Stepwise edits to an 82-residue minibinder for a Pseudomonas PH domain-containing protein

The target was a PH domain-containing protein from Pseudomonas, and the sequence used here may be only one domain of it. The site sets a mixed chemical problem. Greasy and aromatic residues (Ile43, Tyr44, Trp56, Met63, Phe64, Leu82) lie close to a cluster of positive charge (Arg20, Arg22, Arg46), and an exposed strand offers its backbone for hydrogen bonds. A binder has to cover the first, balance the second and pair with the third, all with one small surface. Structures and binding changes alike are what a computational model predicts; nothing here was observed in an experiment.

Target sequence: MTPAEREHDAQLAEAYWATRERKTFAVDMAAGDGRKTTYHRTIYVRASTAQEATDWAREHRSMFNTPKQVGFRARLAGPMELGCTAR

Starting binder sequence: SLIVGFLIVPPDLSEKEQRIILQVAQILFEAVDSGEYDDEKIDAQVEALLKKNGVSDSFAKNVREQVRIFIKIYRREVAAQQ

Predicted structure:
Amino acid sequence: MTPAEREHDAQLAEAYWATRERKTFAVDMAAGDGRKTTYHRTIYVRASTAQEATDWAREHRSMFNTPKQVGFRARLAGPMELGCTAR
Amino acid sequence: SLIVGFLIVPPDLSEKEQRIILQVAQILFEAVDSGEYDDEKIDAQVEALLKKNGVSDSFAKNVREQVRIFIKIYRREVAAQQ
């Protein structure tokens, strides 16, 4: 997806998940060397809150070959990203 | 309720392959959410999705491995709640 499409999908995500207690979060795991991103990976976690999704990713980080200084950013997964029809 | 994650296979996936693996993740997440978790039903749903999309044998093998890993982690987490 283009950056514009990602922004639009992020706007849709809140409404898409609004009626569900358990949601799909995308956890972006990223690291850099002060100039550029040197590691970036996205995993998907079904949880009730962004914090729960982030905590899960941190607990299981060895499965994703993350560098020591990786940052975790949880966001709702957008319906376009997931290839979903509305539910 | 259990918090479950799903790993996306590394970065050479096409947009089609990314959508398919995310649809597999949704099958797994819905099974956990419903409380009707059944390994044979999950396997059948995943195989139907792979067949419908006509994926390569290597991609299908990777997807099946990811599903097996998910099931193993899920079973471990369920056992730990007892």

In the starting model, the binder met the target in two ways. Its N-terminal loop, residues 1 to 8, ran along the target strand: the backbones of Val4 and Phe6 hydrogen-bonded with those of target Arg46 and Tyr44, while Ile3 and Leu7 covered greasy surface. Its first helix supplied Leu22 and Phe29 against target Tyr44, and Glu30 and Asp33 as salt-bridge partners for the arginines. Each step below was compared with the baseline, meaning the best design up to that point.

The first step changed glutamate 77 to isoleucine, in the binder's third helix. It came out far behind in the prediction, and the baseline stayed as it was. Glu77 had made only slight contact with target His60, and the model could not place the edited complex with confidence. So small a contact does not explain so large a drop.

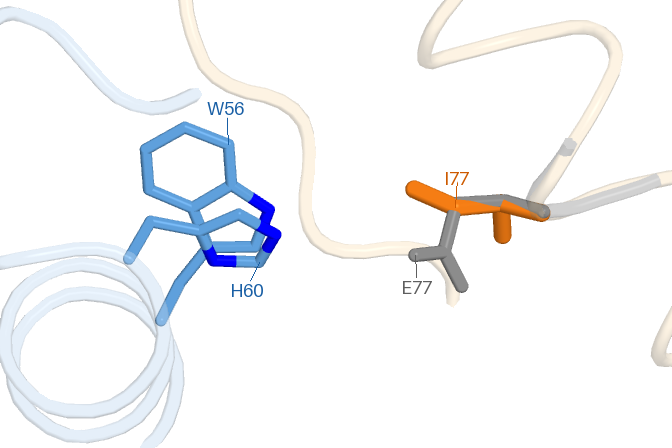
Close-up of glutamate 77 to isoleucine, laid onto the earlier design's pose, with the old side chain in gray, the new one in orange and target residues Trp56 and His60 in blue. Here and below, any dashes link polar atoms that lie close in one sampled model; the description keeps to bonds found in a majority of the models.

The next step paired phenylalanine 29 to tyrosine with glutamate 77 to aspartate. The calculation strongly disfavored the pair, and neither edit was kept. Phe29, in the first helix, had rested against target Thr24, Tyr44, Val45 and Arg46. Tyrosine keeps the ring but adds a polar hydroxyl, and aspartate keeps the charge of glutamate on a shorter side chain. No reliable pose came back, so the contacts cannot say which edit did the harm.

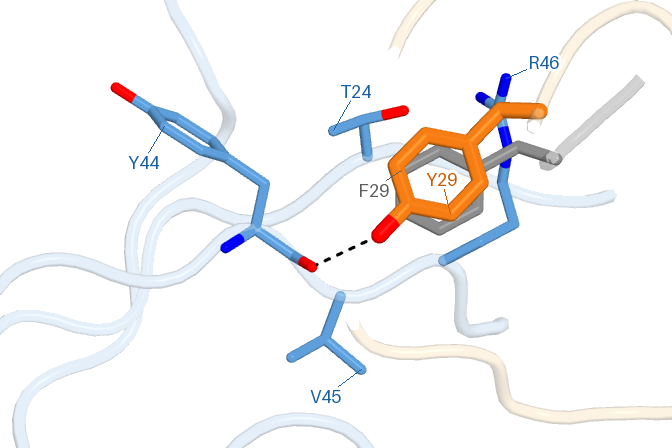
Close-up of phenylalanine 29 to tyrosine, with target residues Thr24, Tyr44, Val45 and Arg46.

Leucine 2 to aspartate and glutamine 23 to phenylalanine were then made together. The modelled interaction became much weaker, and the baseline was unchanged. Leu2 had used its backbone to hydrogen-bond to target Arg22, and Gln23 had lightly touched Leu82 and Gly83. Once again the model gave no dependable placement. An acidic side chain near an arginine is not an obvious problem, so the cause remains open.

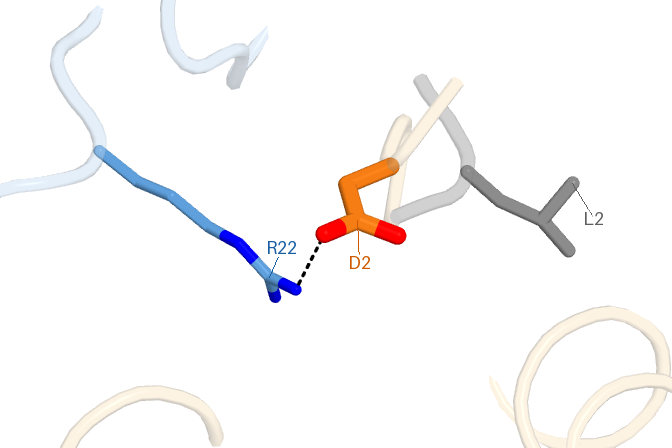
Close-up of leucine 2 to aspartate, with target residue Arg22.

Leucine 7 to isoleucine was the next edit, in the N-terminal loop. It came out ahead in the prediction and was carried forward into the baseline. Leu7 had packed against target Ile43 and Phe64; Ile7 kept Phe64 and exchanged Ile43 for Met63. Binder Arg19 also gained a contact with Gly83. Both side chains are greasy and equal in size, so the gain probably came from a better fit of shape rather than from added greasiness.

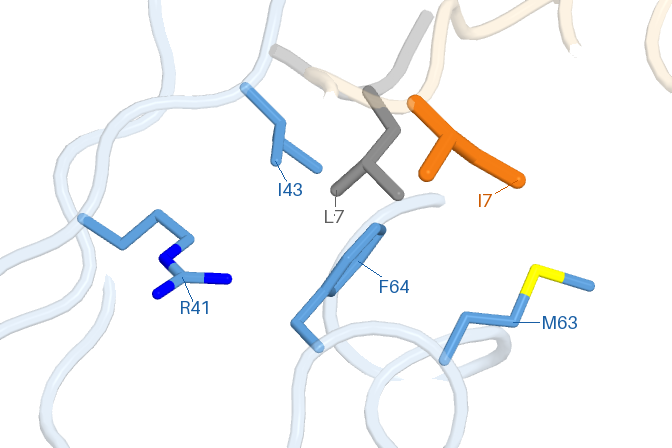
Close-up of leucine 7 to isoleucine, with target residues Arg41, Ile43, Met63 and Phe64.

In the following step, leucine 22 to tryptophan put a large aromatic ring in the first helix. The modelled interaction got weaker, and Leu22 stayed. In the baseline Leu22 lay against target Tyr44; Trp22 touched both Tyr44 and Leu82, yet Glu30 of the binder lost its salt bridge with Arg20. The extra bulk may have cost more nearby than its added contact returned.

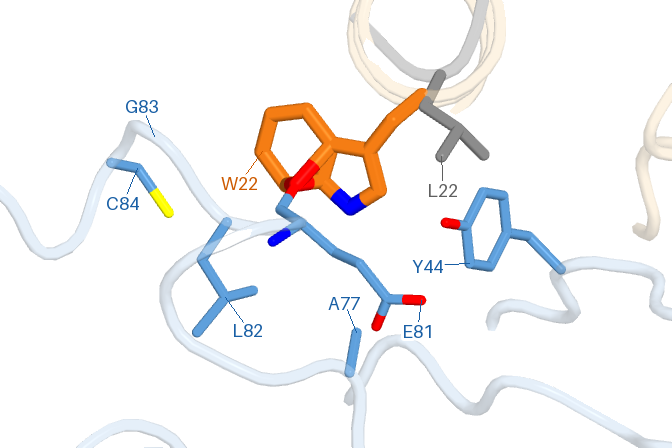
Close-up of leucine 22 to tryptophan, with target residues Tyr44, Ala77, Glu81, Leu82, Gly83 and Cys84.

Next came leucine 2 to glutamine together with glycine 5 to tyrosine. This pair fell far behind in the prediction and was dropped. Tyr5 formed a backbone-to-backbone hydrogen bond with target Arg46, and Val4 gained contacts with Val45 and Glu52. Against that, Gln2 lost the backbone bond to Arg22, which Ile3 took up, while Ile3 gave up Ala47 and Glu52 and Ser1 left Arg22. The loop had evidently resettled, but the two edits cannot be separated.

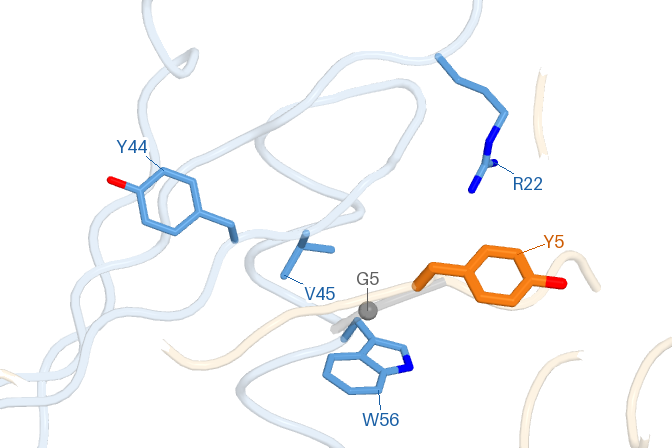
Close-up of glycine 5 to tyrosine, with target residues Arg22, Tyr44, Val45 and Trp56.

Phenylalanine 6 to alanine trimmed a large side chain in the same loop. The calculation disfavored it by a wide margin, so Phe6 remained. The backbone pairing between Phe6 and target Tyr44 was gone, and although Ala6 touched Ile43 and Trp56, Ser1 lost Arg22, Ile3 lost its backbone bond to Trp56 and Arg19 lost Gly83. A likely reason is that alanine offers too little greasy surface to hold the loop in place.

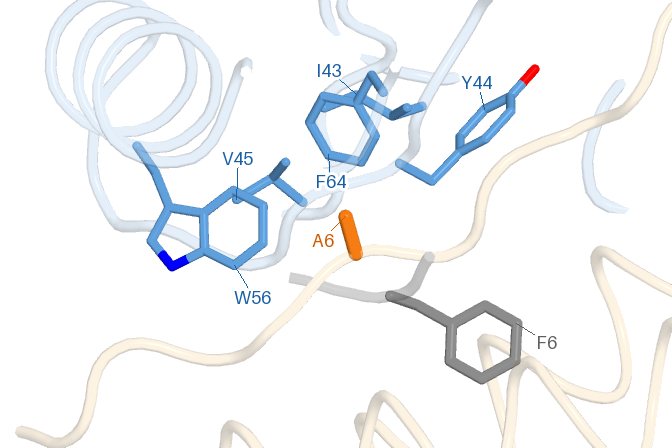
Close-up of phenylalanine 6 to alanine, with target residues Ile43, Tyr44, Val45, Trp56 and Phe64.

Glutamine 26 to arginine added a positive charge to the first helix. The modelled interaction weakened greatly, and the edit was not kept. Gln26 had hydrogen-bonded to target Thr24 and packed on Ala86; Arg26 packed on Cys84 instead. Asp33 lost its packing on Arg22 and Arg46, though Glu15 gained a hydrogen bond to the backbone of Met1. Repulsion from the target's own arginines is a reasonable inference.

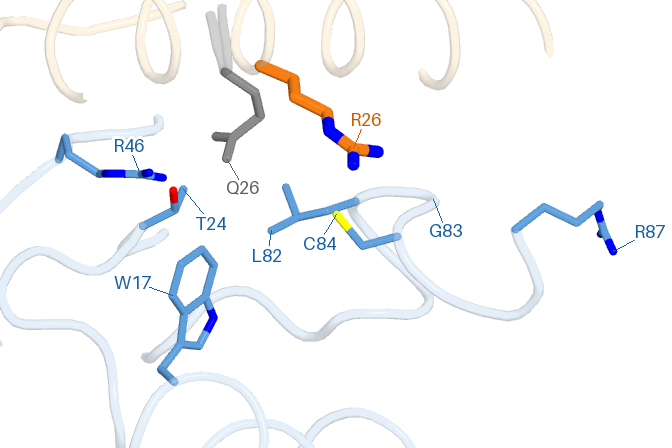
Close-up of glutamine 26 to arginine, with target residues Trp17, Thr24, Arg46, Leu82, Gly83, Cys84 and Arg87.

Isoleucine 3 to leucine exchanged one greasy side chain for another of equal size. The prediction hardly moved, and Ile3 was retained. Leu3 still packed on target Ala47, Glu52 and Trp56, although the backbone hydrogen bond to Trp56 no longer appeared. The preserved packing fits the level result.

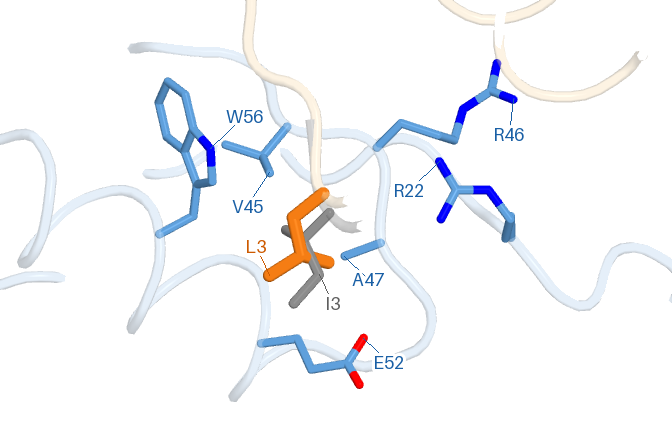
Close-up of isoleucine 3 to leucine, with target residues Arg22, Val45, Arg46, Ala47, Glu52 and Trp56.

Position 22 came up again with leucine 22 to alanine. This edit was favored by the calculation and joined the baseline. Ala22 touched target Tyr44 and Glu81, while neighboring Gln23 now packed on Leu82 and Gly83 and Ala25 on Tyr44; Arg19 gave up Gly83. The smaller side chain may have let the residues around it sit closer to the target.

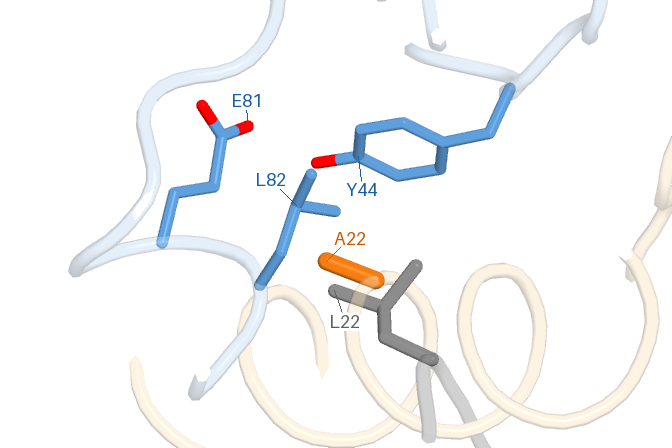
Close-up of leucine 22 to alanine, with target residues Tyr44, Glu81 and Leu82.

Glutamate 30 to serine removed a negative charge from the first helix. It landed far behind in the prediction, and Glu30 was kept. Glu30 had formed salt bridges with target Arg20 and Arg46, whereas Ser30 held no lasting contact, and Asp33 lost its packing on Arg22. The loss of charge opposite two arginines probably accounts for much of the drop.

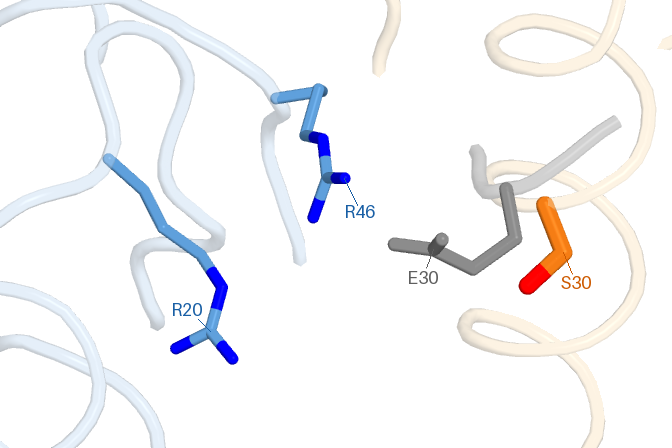
Close-up of glutamate 30 to serine, with target residues Arg20 and Arg46.

Alanine 22 to threonine made that position slightly larger and more polar. The modelled interaction became far weaker, and Ala22 stayed. Thr22 packed on target Tyr44 and Leu82, and its side chain hydrogen-bonded to the backbone of Glu81, but Gln23 lost both Leu82 and Gly83. The new bond did not make up the difference, perhaps because the added bulk pushed Gln23 away.

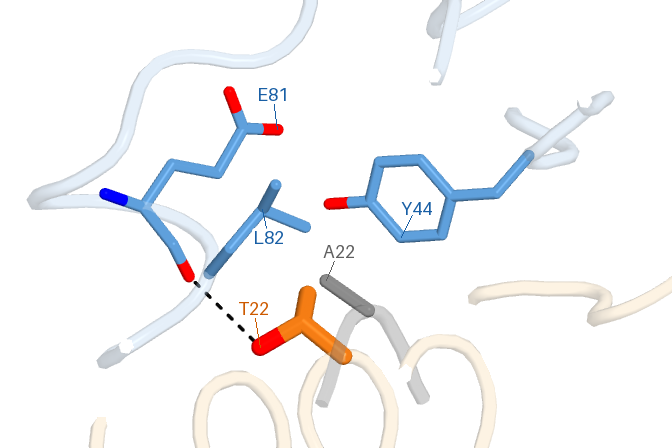
Close-up of alanine 22 to threonine, with target residues Tyr44, Glu81 and Leu82.

Alanine 22 to glutamate placed a charged side chain at the same spot. The calculation disfavored it heavily, and the baseline held. Ala22 had sat against target Tyr44 and Glu81, and the model found no trustworthy placement for the variant. Putting a negative charge beside Glu81 would be expected to cause repulsion.

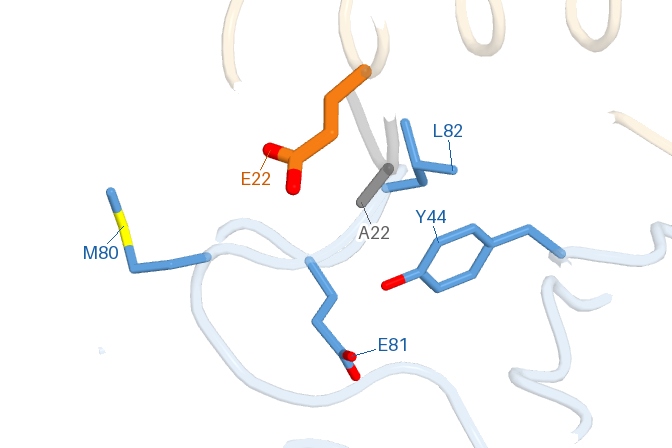
Close-up of alanine 22 to glutamate, with target residues Tyr44, Met80, Glu81 and Leu82.

Leucine 2 to phenylalanine came next, in the loop. The predicted binding was essentially level, and Leu2 was left in place. The contact with target Arg22 was a hydrogen bond from the binder's backbone both before and after, so it did not depend directly on which side chain was present.

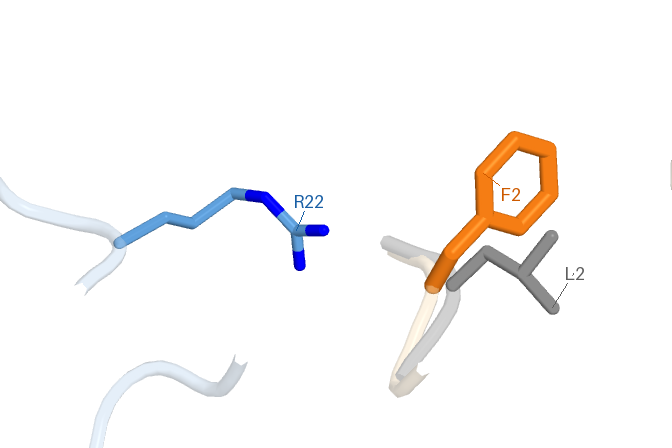
Close-up of leucine 2 to phenylalanine, with target residue Arg22.

Leucine 13 to alanine and glutamine 26 to glutamate were made together. The pair came out ahead in the prediction, and both edits were carried forward. Residue 13 had no steady target contact before or after. Gln26 had hydrogen-bonded to target Thr24 and Arg46; Glu26 kept Thr24, formed a salt bridge with Arg46 and packed on Trp17 and Leu82. In the loop, Phe6 gained Trp56 and Met63 while Val4 and Phe6 lost their backbone pairings, and Ser1 gained a hydrogen bond to Ser48. The new charge pair is a plausible source of the gain, but leucine 13 to alanine was never tested alone.

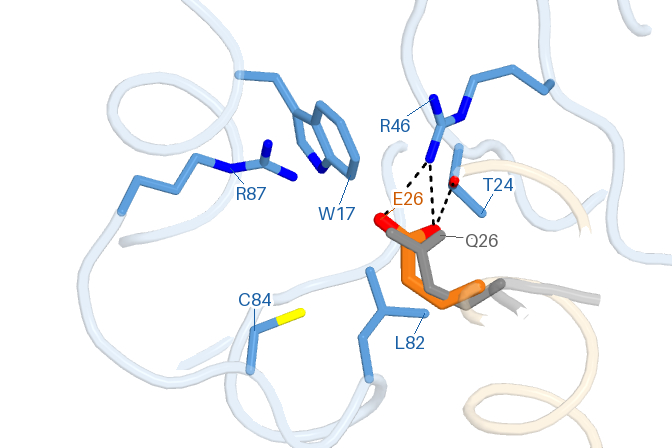
Close-up of glutamine 26 to glutamate, with target residues Trp17, Thr24, Arg46, Leu82, Cys84 and Arg87.

The following step replaced two acids with aromatics: glutamate 26 to tyrosine and aspartate 33 to tyrosine. The modelled interaction got much weaker, and both acids stayed. Tyr26 packed on target Leu82 and Cys84 but lost Trp17, Thr24 and the salt bridge with Arg46. Tyr33 still hydrogen-bonded to Arg22 and packed on Arg22 and Arg46, without the salt bridges Asp33 had made to them. Losing two negative charges beside arginines probably hurt, though the share of each edit is unknown.

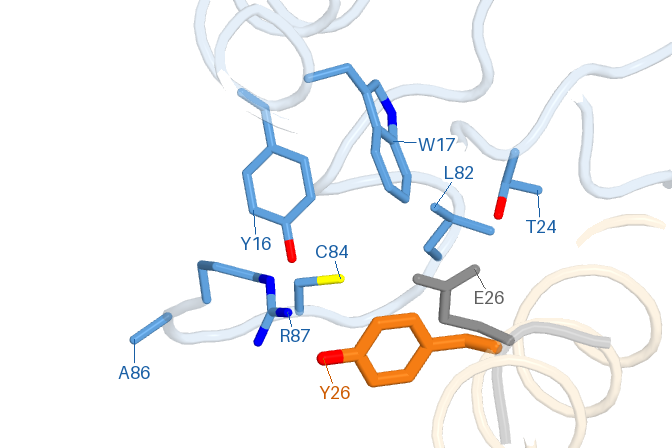
Close-up of glutamate 26 to tyrosine, with target residues Tyr16, Trp17, Thr24, Leu82, Cys84, Ala86 and Arg87.

Serine 1 to glycine stripped the side chain from the first residue. The outcome was about even in the prediction, and Ser1 was retained. Its hydrogen bond to target Ser48 disappeared, leaving light touches on Arg22, Ser48 and Glu52. That bond seems to have carried little weight in the model.

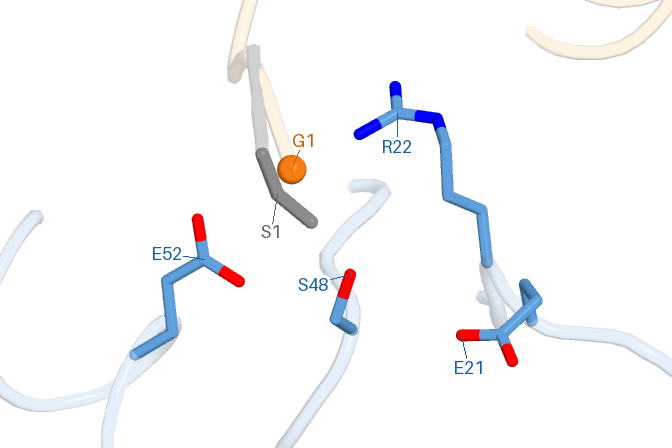
Close-up of serine 1 to glycine, with target residues Glu21, Arg22, Ser48 and Glu52.

Valine 4 to asparagine introduced a polar side chain in the loop. The calculation showed no real change, and Val4 was kept. Asn4 hydrogen-bonded to target Arg22 and paired through its backbone with Arg46, while Leu2 gained His60 and Met63. In exchange, Ser1 lost Ser48, Leu2 lost its backbone bond to Arg22 and Ile3 lost Ala47. Gains and losses seem to have roughly cancelled.

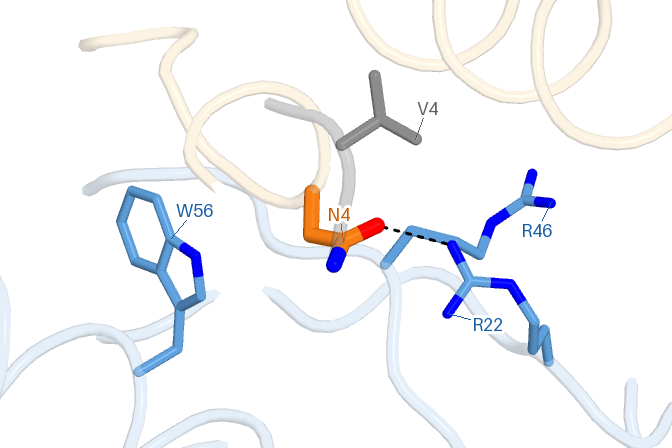
Close-up of valine 4 to asparagine, with target residues Arg22, Arg46 and Trp56.

That was the last step. The best design overall was the starting binder with leucine 7 to isoleucine, leucine 13 to alanine, leucine 22 to alanine and glutamine 26 to glutamate. Its predicted binding was far better than that of the start, and the model placed its interface with confidence.

Final binder sequence: SLIVGFIIVPPDASEKEQRIIAQVAEILFEAVDSGEYDDEKIDAQVEALLKKNGVSDSFAKNVREQVRIFIKIYRREVAAQQ

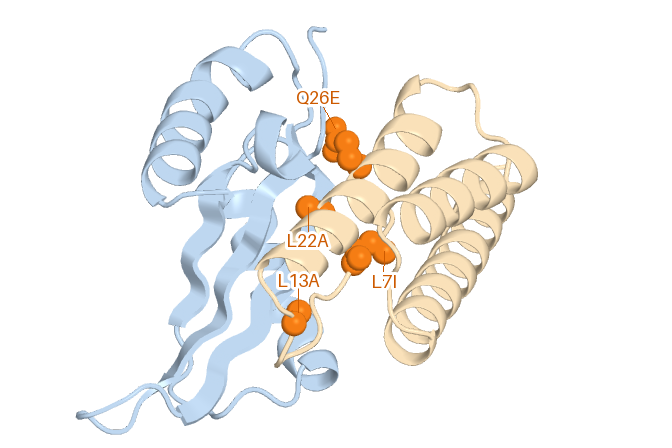
The whole final complex, with the target in pale blue, the binder in pale orange and the side chains that differ from the start as orange spheres.

Taken together, the predictions favored a binder that meets this target with a greasy loop and an acidic helix face. In the loop, position 6 wanted a large aromatic side chain over target Trp56, Met63 and Phe64, and alanine there was costly. Position 7 did better with isoleucine than with leucine. Positions 1, 3 and 4 accepted the single swaps tried, as did position 2 with phenylalanine; aspartate and glutamine at position 2 failed only in company with other edits.

On the first helix, position 22 favored alanine, small and nonpolar, against target Tyr44. Leucine was second best, tryptophan was worse still, and threonine and glutamate were much worse than alanine. Glu30 was needed opposite Arg20 and Arg46. Position 26 appeared to suit glutamate, facing Arg46 and Thr24, with the doubt that it arrived alongside the edit at 13; arginine there was strongly disfavored. Asp33 is best kept for its salt bridges to Arg22 and Arg46, and Phe29 for its broad packing, though both were tested only in pairs. Glu77 is also best left alone, since isoleucine there was heavily disfavored for reasons the contacts do not show. The things to avoid, then, are positive charge near the target's arginines, loss of the acids that face them, and bulk or charge at position 22.